Designing a nanobody against an archaeal ferredoxin domain protein

The target was a (2Fe-2S) ferredoxin domain-containing protein from a Candidatus Woesearchaeota archaeon.

Target sequence: MQQISTKPLKHILVCTNERPHGKECCSNVQGYEIFRELKDWVKANGLASSVWVTRTGCLGFCNNVGATVVIYPGQLWLREVKKDEIEKIKSLVLESVKQTL

Starting nanobody, numbered sequentially along the chain: QVQLQQSGGGLVQAGGSLRLSCAASGRSISDYVVGWFRQAPGKEREFVGGILVKIGLTTYADSVRGRFTISRDDAKATVYLQMNSLKPEDTAVYYCATRKLVTRRVEPSAYPIWGQGTQVTVSS

Predicted starting complex, target first:
């Protein structure tokens, strides 16, 4: 195996896990919508080379309140993320980008 | 290939203002970072500030924060450095340079494309 040398400034992992029949999962609490909005935002703002957004299966914190989001580096684990909190995530990302300018 | 043409320098009294221009030609710089640098006689080139052109995100060196502002005009493919409350220690040749966005701040030598430089002289 070989190590990939290319690394992002920030990697955002968004749980979009799906489960049948109303069970707790991030898809029931807008996980995919949060992922899509962050992914589209990164693309539209020219950040895709430095900020990666990846949808995941269950990250271990599925619930009926909000999605699970993890941000690397720094291992920032966020649970119960609601769609109206996406702007806080964007602001955190932009502060990191600003430090590279 | 991108070329950067600078304009707007000159002589000004302390407390005055100048606006420098950095016009790109050849290719779009909308997905690029534009950095402003300056070099005073006998000193190394230092970072002044930068802008991620596509979204207008800016940062500034501490020595100029609050006095200098970087802006852009996308229609003209031009980045500006507005310098207010100028001091004699701001006297230098000012350069703009451009690069792609990276995961860490880089030294001036890592910028592949540079403007020709513009003299700014601030008299006391």
């Amino acid at each position: 195996m070989q190590q990939i040398s290319t690394k992002p400034l920030k990697h955002i992992l968004v749980c979009t896990n799906e489960r049948p029949h109303g069970k707790e999962c991030c898809s029931n609490v807008q996980g995919y919508e949060i992922f899509r909005e962050l992914k589209d935002w990164v693309k539209a703002n020219g950040l895709a080379s430095s900020v990666w957004v990846t949808r995941t299966g269950c990250l271990g914190f599925c619930n009926n309140v909000g999605a699970t989001v993890v941000i690397y580096p720094g291992q920032l684990w966020l649970r119960e993320v609601k769609k109206d909190e996406i702007e806080k995530i964007k602001s955190l990302v932009l502060e990191s980008v600003k430090q590279t300018l | 290939q991108v070329q950067l043409q600078q304009s707007g320098g000159g002589l000004v009294q302390a407390g005055g203002s100048l606006r420098l221009s950095c016009a790109a030609s050849g290719r779009s710089i909308s997905d690029y970072v534009v950095g402003w640098f300056r070099q005073a006689p006998g000193k190394e080139r230092e970072f002044v500030g930068g802008i991620l052109v596509k979204i207008g995100l800016t940062t500034y060196a501490d020595s100029v924060r609050g006095r200098f502002t970087i802006s852009r005009d996308d229609a003209k493919a031009t980045v500006y450095l507005q310098m207010n409350s100028l001091k004699p220690e701001d006297t230098a040749v000012y350069y703009c340079a451009t690069r792609k966005l990276v995961t860490r701040r880089v030294e001036p030598s890592a910028y592949p494309i540079w403007g020709q430089g513009t003299q700014v002289t601030v008299s006391s």

All structures and binding effects described here were computed, and none was measured.

The first step changed leucine 101 to proline and threonine 103 to glycine in the nanobody's CDR3 loop, for a large predicted loss. The leucine had rested against target Leu47, Ser50 and Val97, and the threonine against target Pro8 and Leu9. The variant could not be placed reliably on the target. Rigid proline and flexible glycine may have distorted the loop, and the starting nanobody remained the working design.

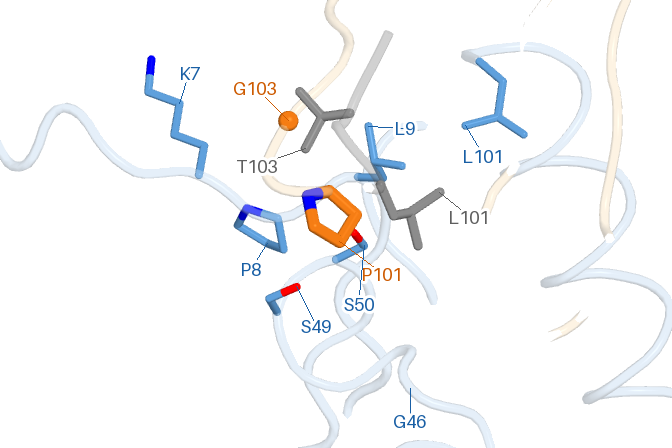
Leucine 101 to proline and threonine 103 to glycine, with old side chains gray, new ones orange, and target residues including Pro8, Leu9 and Ser50 blue. Throughout, dashed lines are the polar contacts of just the one model drawn; only those that persist from model to model count as bonds in the text.

Changing leucine 52 to phenylalanine in CDR2 was predicted to boost binding. The ring kept the contact with the target's own Leu101, at the end of its chain, and also reached target Gly46 and Leu47. Broader nonpolar coverage of that loop probably helped, although binder Leu101 lost touch with target Ser50. This variant became the working design.

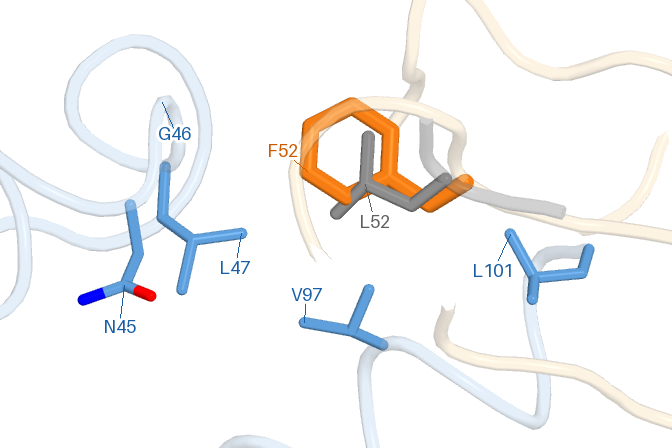
Leucine 52 to phenylalanine, beside target Gly46, Leu47 and Leu101.

Predicted affinity was essentially unchanged by threonine 59 to serine in CDR2. Both side chains lay against target Lys98 and Leu101, suggesting that threonine's extra methyl group added little. The working design kept threonine.

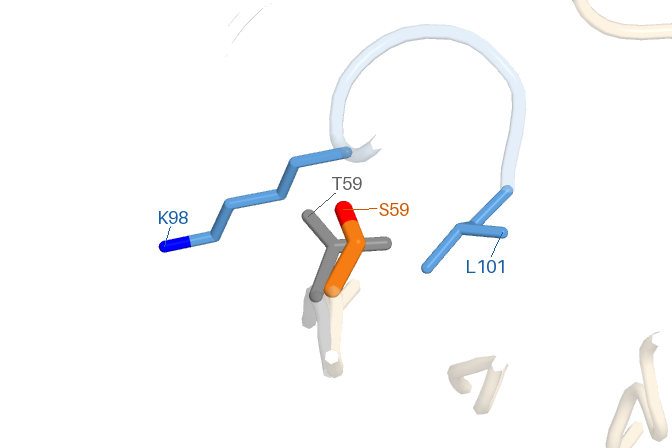
Threonine 59 to serine, with target Lys98 and Leu101.

Isoleucine 55 to arginine in CDR2, paired with valine 102 to isoleucine in CDR3, sharply decreased predicted affinity. Ile55 had touched target Asn45, whereas arginine also hydrogen-bonded to it and reached target Leu94. Position 102, previously at the fringe, met target Ser49 and made a backbone hydrogen bond to target Ser50. However, binder Leu57 left target Lys98, and binder Thr103 left target Pro8 and Leu9, which may have outweighed the additions. Neither substitution was kept.

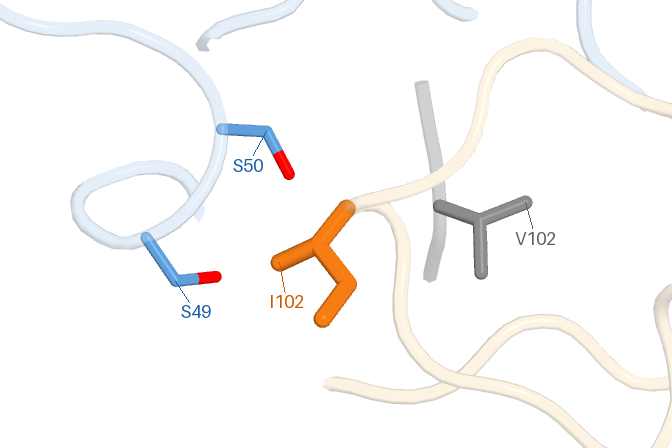
Valine 102 to isoleucine, near target Ser49 and Ser50.

The next step combined leucine 101 to valine with arginine 105 to isoleucine in CDR3, and the predicted effect was strongly negative. The shorter valine only grazed target Val97, where leucine had sat firmly. Arg105 had lain against target Thr100 and Leu101 and hydrogen-bonded to the latter's backbone, while isoleucine made no lasting contact. Either change could have been responsible, and both were dropped.

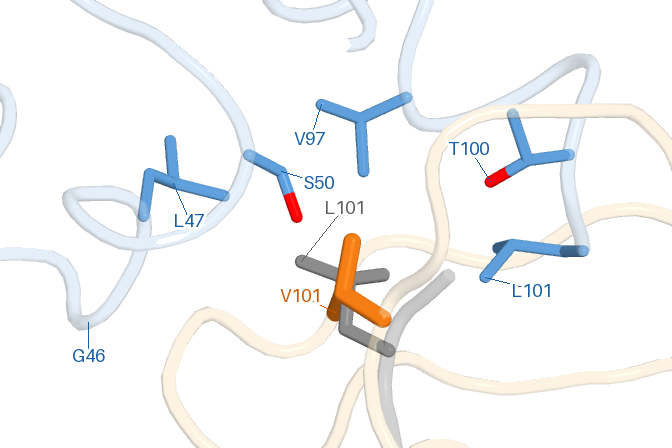
Leucine 101 to valine, with target residues including Ser50 and Val97.

A large predicted loss followed isoleucine 51 to phenylalanine and threonine 58 to isoleucine in CDR2. Both original residues had only brushed the target, around its Leu101, so their contacts did not explain the result. The variant had no dependable modelled placement and was set aside.

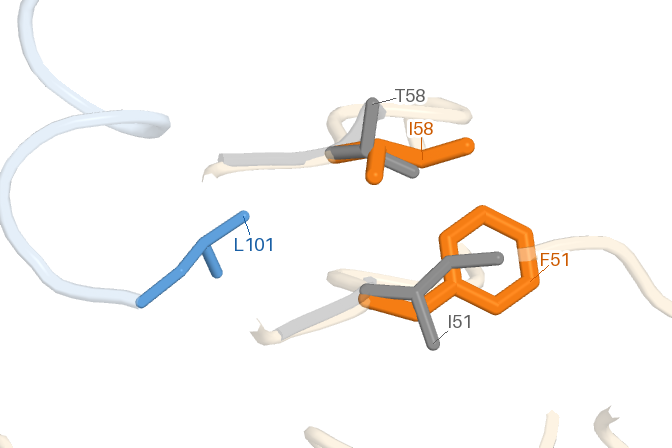
Isoleucine 51 to phenylalanine and threonine 58 to isoleucine, laid onto the earlier design's pose beside target Leu101.

On its own, isoleucine 55 to serine was predicted to diminish binding greatly. The small polar side chain hardly reached target Asn45, and CDR3 lost contacts with target Val97 and Pro8. Isoleucine's nonpolar bulk may have helped seat the nanobody as a whole, and it stayed.

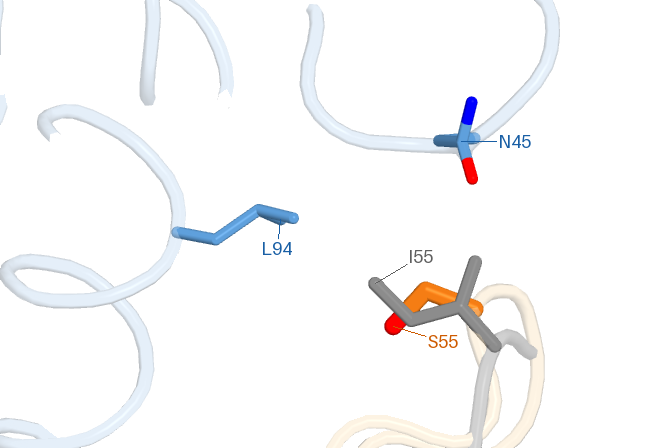
Isoleucine 55 to serine, near target Asn45 and Leu94.

Predicted affinity also decreased steeply with leucine 101 to glutamate in CDR3. The contact with target Val97 vanished, and glutamate merely skimmed target Ser50. Binder Val102 gained contacts with that serine, but binder Thr103 came away from target Pro8 and Leu9, and binder Arg105 lost its hydrogen bond. A charged group was probably a poor match for this largely nonpolar patch, and the substitution was rejected.

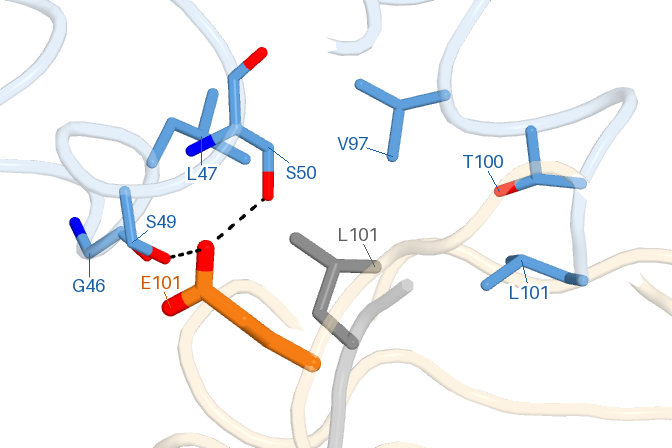
Leucine 101 to glutamate, with target residues including Leu47, Ser50 and Val97.

Valine 33 to alanine in CDR1 gave a predicted loss. Valine had nestled against target Leu101, which alanine scarcely reached, and binder Arg105 lost its hydrogen bond to the same residue as CDR3 contacts shifted. The extra carbons seemed to help hold the target's terminal leucine, and valine was retained.

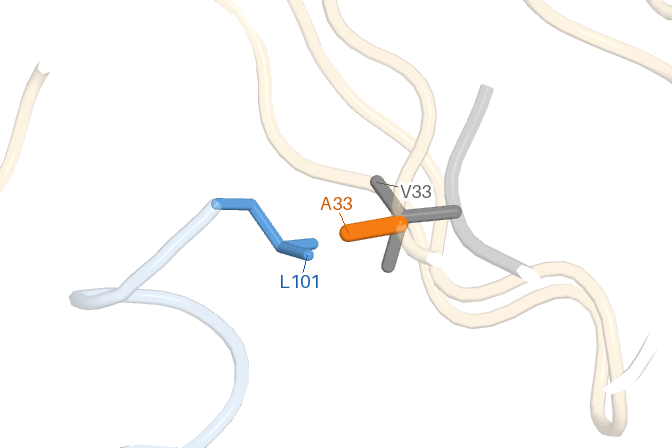
Valine 33 to alanine, beside target Leu101.

For isoleucine 55 to histidine, the predicted effect was negative. Histidine preserved the contact with target Asn45 and added one with target Leu94, so the contacts alone did not explain the loss. A flat, polar ring may have suited this spot less well than a branched hydrocarbon. The working design stayed as it was.

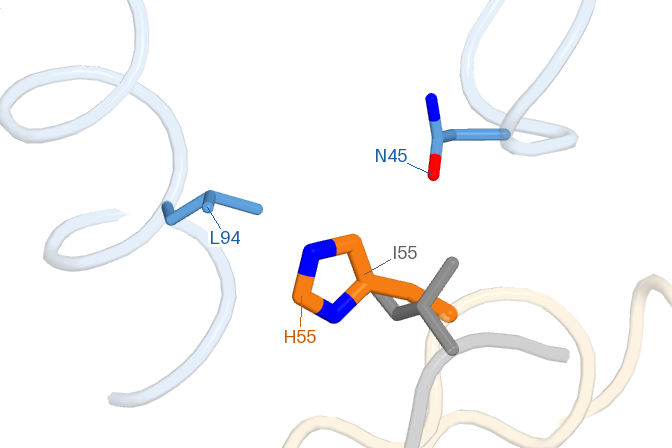
Isoleucine 55 to histidine, with target Asn45 and Leu94.

Together, arginine 99 to phenylalanine and leucine 101 to glycine in CDR3 produced a large predicted loss. Phenylalanine's side chain could not replace arginine's hydrogen bond to the backbone of target Thr100, and glycine had no side chain to offer target Val97. These were only plausible causes, since no reliable bound arrangement emerged. The pair was discarded.

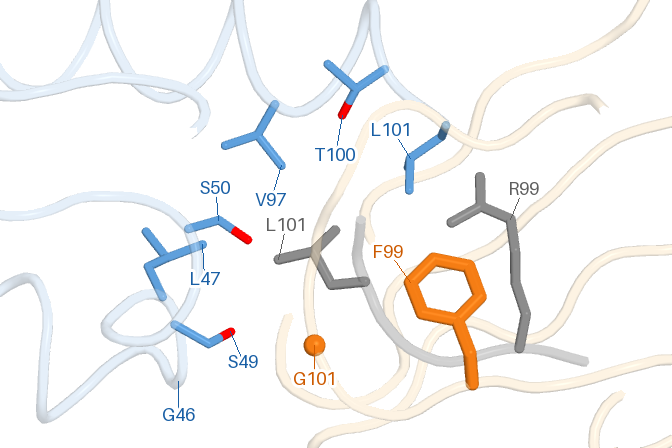
Arginine 99 to phenylalanine and leucine 101 to glycine, with target residues including Val97 and Thr100.

Arginine 104 to methionine in CDR3 had a neutral predicted effect. Either side chain only brushed target Thr100, so the charge apparently mattered little in this design. Arginine remained.

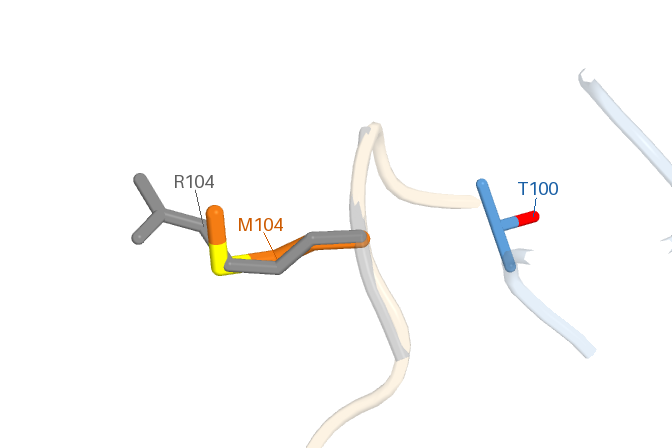
Arginine 104 to methionine, near target Thr100.

Combining isoleucine 55 to phenylalanine with arginine 105 to serine was predicted to diminish binding severely. The ring reached beyond target Asn45 to target Leu47 and Leu94. Serine, though, gave up arginine's hydrogen bond and close contacts at the target's tail, and binder Leu57 parted from target Lys98. The two substitutions' effects could not be separated, and neither went forward.

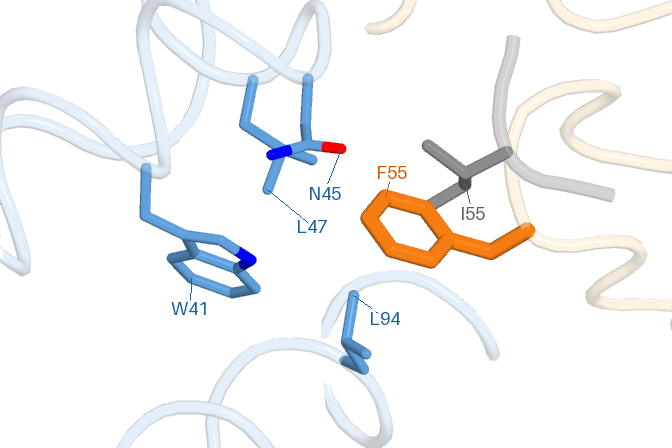
Isoleucine 55 to phenylalanine, among target Trp41, Asn45, Leu47 and Leu94.

Another step changed aspartate 31 to asparagine in CDR1, along with phenylalanine 52 to leucine, lysine 54 to arginine and isoleucine 55 to phenylalanine in CDR2. Predicted affinity decreased sharply. Asn31 drew closer to target Gly46, Arg54 stayed on target Asn45, and Phe55 added target Trp41, Leu47 and Leu94. Leu52, however, surrendered the contacts with target Gly46 and Leu47. Undoing the earlier gain probably contributed, as might replacing Ile55, and the set was not kept.

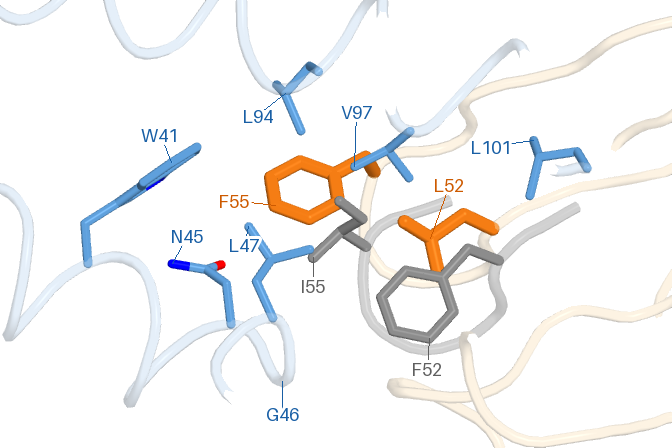
Isoleucine 55 to phenylalanine and phenylalanine 52 to leucine, with target residues including Trp41, Asn45, Gly46 and Leu47.

Lysine 54 to arginine and threonine 59 to serine in CDR2 were then combined with leucine 101 to phenylalanine and valine 102 to histidine in CDR3, for a predicted gain. Phe101 covered target Leu47 and Ser50 as well as Val97, plausibly filling that patch better. Arg54 added target Gly46, Ser59 hydrogen-bonded to the backbone of target Lys98, and His102 stayed peripheral. Binder Arg105 released the target's tail, while binder Arg104 and Val106 settled against target Thr100, with Arg104 also meeting target Leu9. No single substitution could be credited, and all four entered the working design.

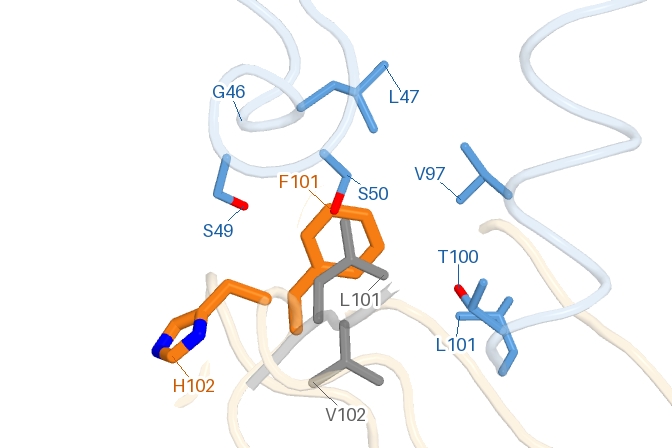
Leucine 101 to phenylalanine and valine 102 to histidine, with target residues including Leu47, Ser49, Ser50 and Val97.

With arginine 99 to lysine and threonine 103 to asparagine in CDR3, predicted affinity increased. Lysine preserved the hydrogen bond to the backbone of target Thr100, and asparagine grazed that residue, whereas Thr103 had by then lacked any stable contact. Binder Arg104 gained a hydrogen bond to the backbone of target Ser49, so the benefit may have come indirectly, through the loop's position. Both substitutions were carried forward.

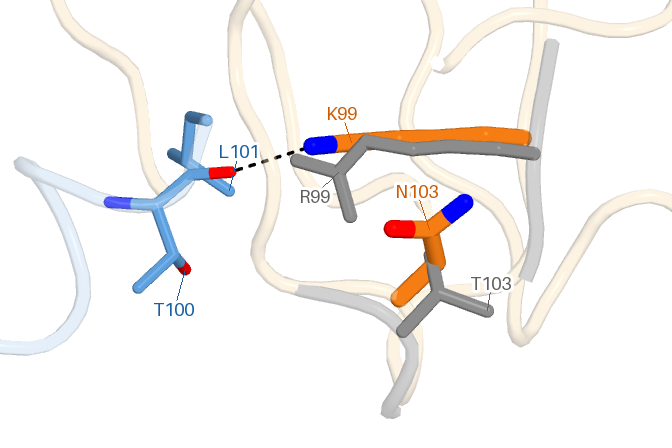
Arginine 99 to lysine and threonine 103 to asparagine, near target Thr100 and Leu101.

A step spanning all three CDRs changed valine 33 to tyrosine, glycine 50 to methionine, phenylalanine 101 to tyrosine and asparagine 103 to leucine, and its predicted effect was strongly negative. Binder Val33 and Gly50 had both been near target Leu101, so larger residues may have crowded it. Tyr101 also added a hydroxyl to the ring that had faced target Leu47 and Val97. Without a trustworthy model of the complex, the cause remained uncertain, and the variant was dropped.

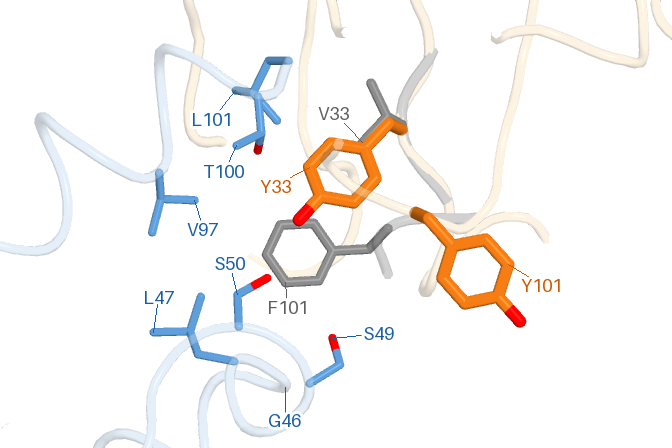
Phenylalanine 101 to tyrosine and valine 33 to tyrosine, laid onto the earlier design's pose with target residues including Leu47, Val97 and Leu101.

The best design overall carried Phe52, Arg54, Ser59, Lys99, Phe101, His102 and Asn103. It showed a large predicted gain over the start, and its interface was modelled with confidence.

Final sequence: QVQLQQSGGGLVQAGGSLRLSCAASGRSISDYVVGWFRQAPGKEREFVGGIFVRIGLTSYADSVRGRFTISRDDAKATVYLQMNSLKPEDTAVYYCATKKFHNRRVEPSAYPIWGQGTQVTVSS

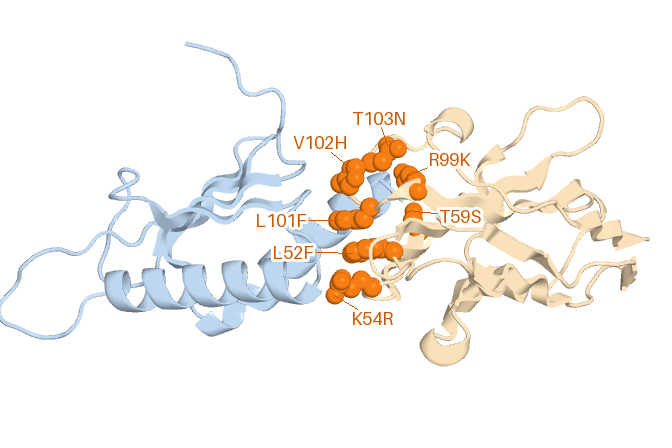
The final complex, with the target pale blue, the nanobody pale orange, and side chains that differ from the start as orange spheres.

The predictions favored a binder that surrounded the target's terminal Leu101 with nonpolar side chains, here Val33, framework Phe47, Phe52 and Leu57. Phenylalanine at binder position 52, which also covered target Gly46 and Leu47, was the only substitution to give a predicted gain alone. Binder position 101 did best with a sizeable hydrophobic residue, leucine or phenylalanine, against target Val97, and position 55 with isoleucine against target Asn45.

Around that core, the favored design used polar side chains to bond to the target's backbone: binder Ser59 to target Lys98, binder Lys99 to target Thr100, and binder Arg104 to target Lys7 and Ser49. The predictions argued against alanine at binder position 33, serine or histidine at 55, and glutamate at 101. Arginine or phenylalanine at 55, and smaller residues or tyrosine at 101, also fared poorly, though they were tried only in combinations. Extra contacts were not enough by themselves, since every variant that reached more of the target from position 55 still gave a predicted loss.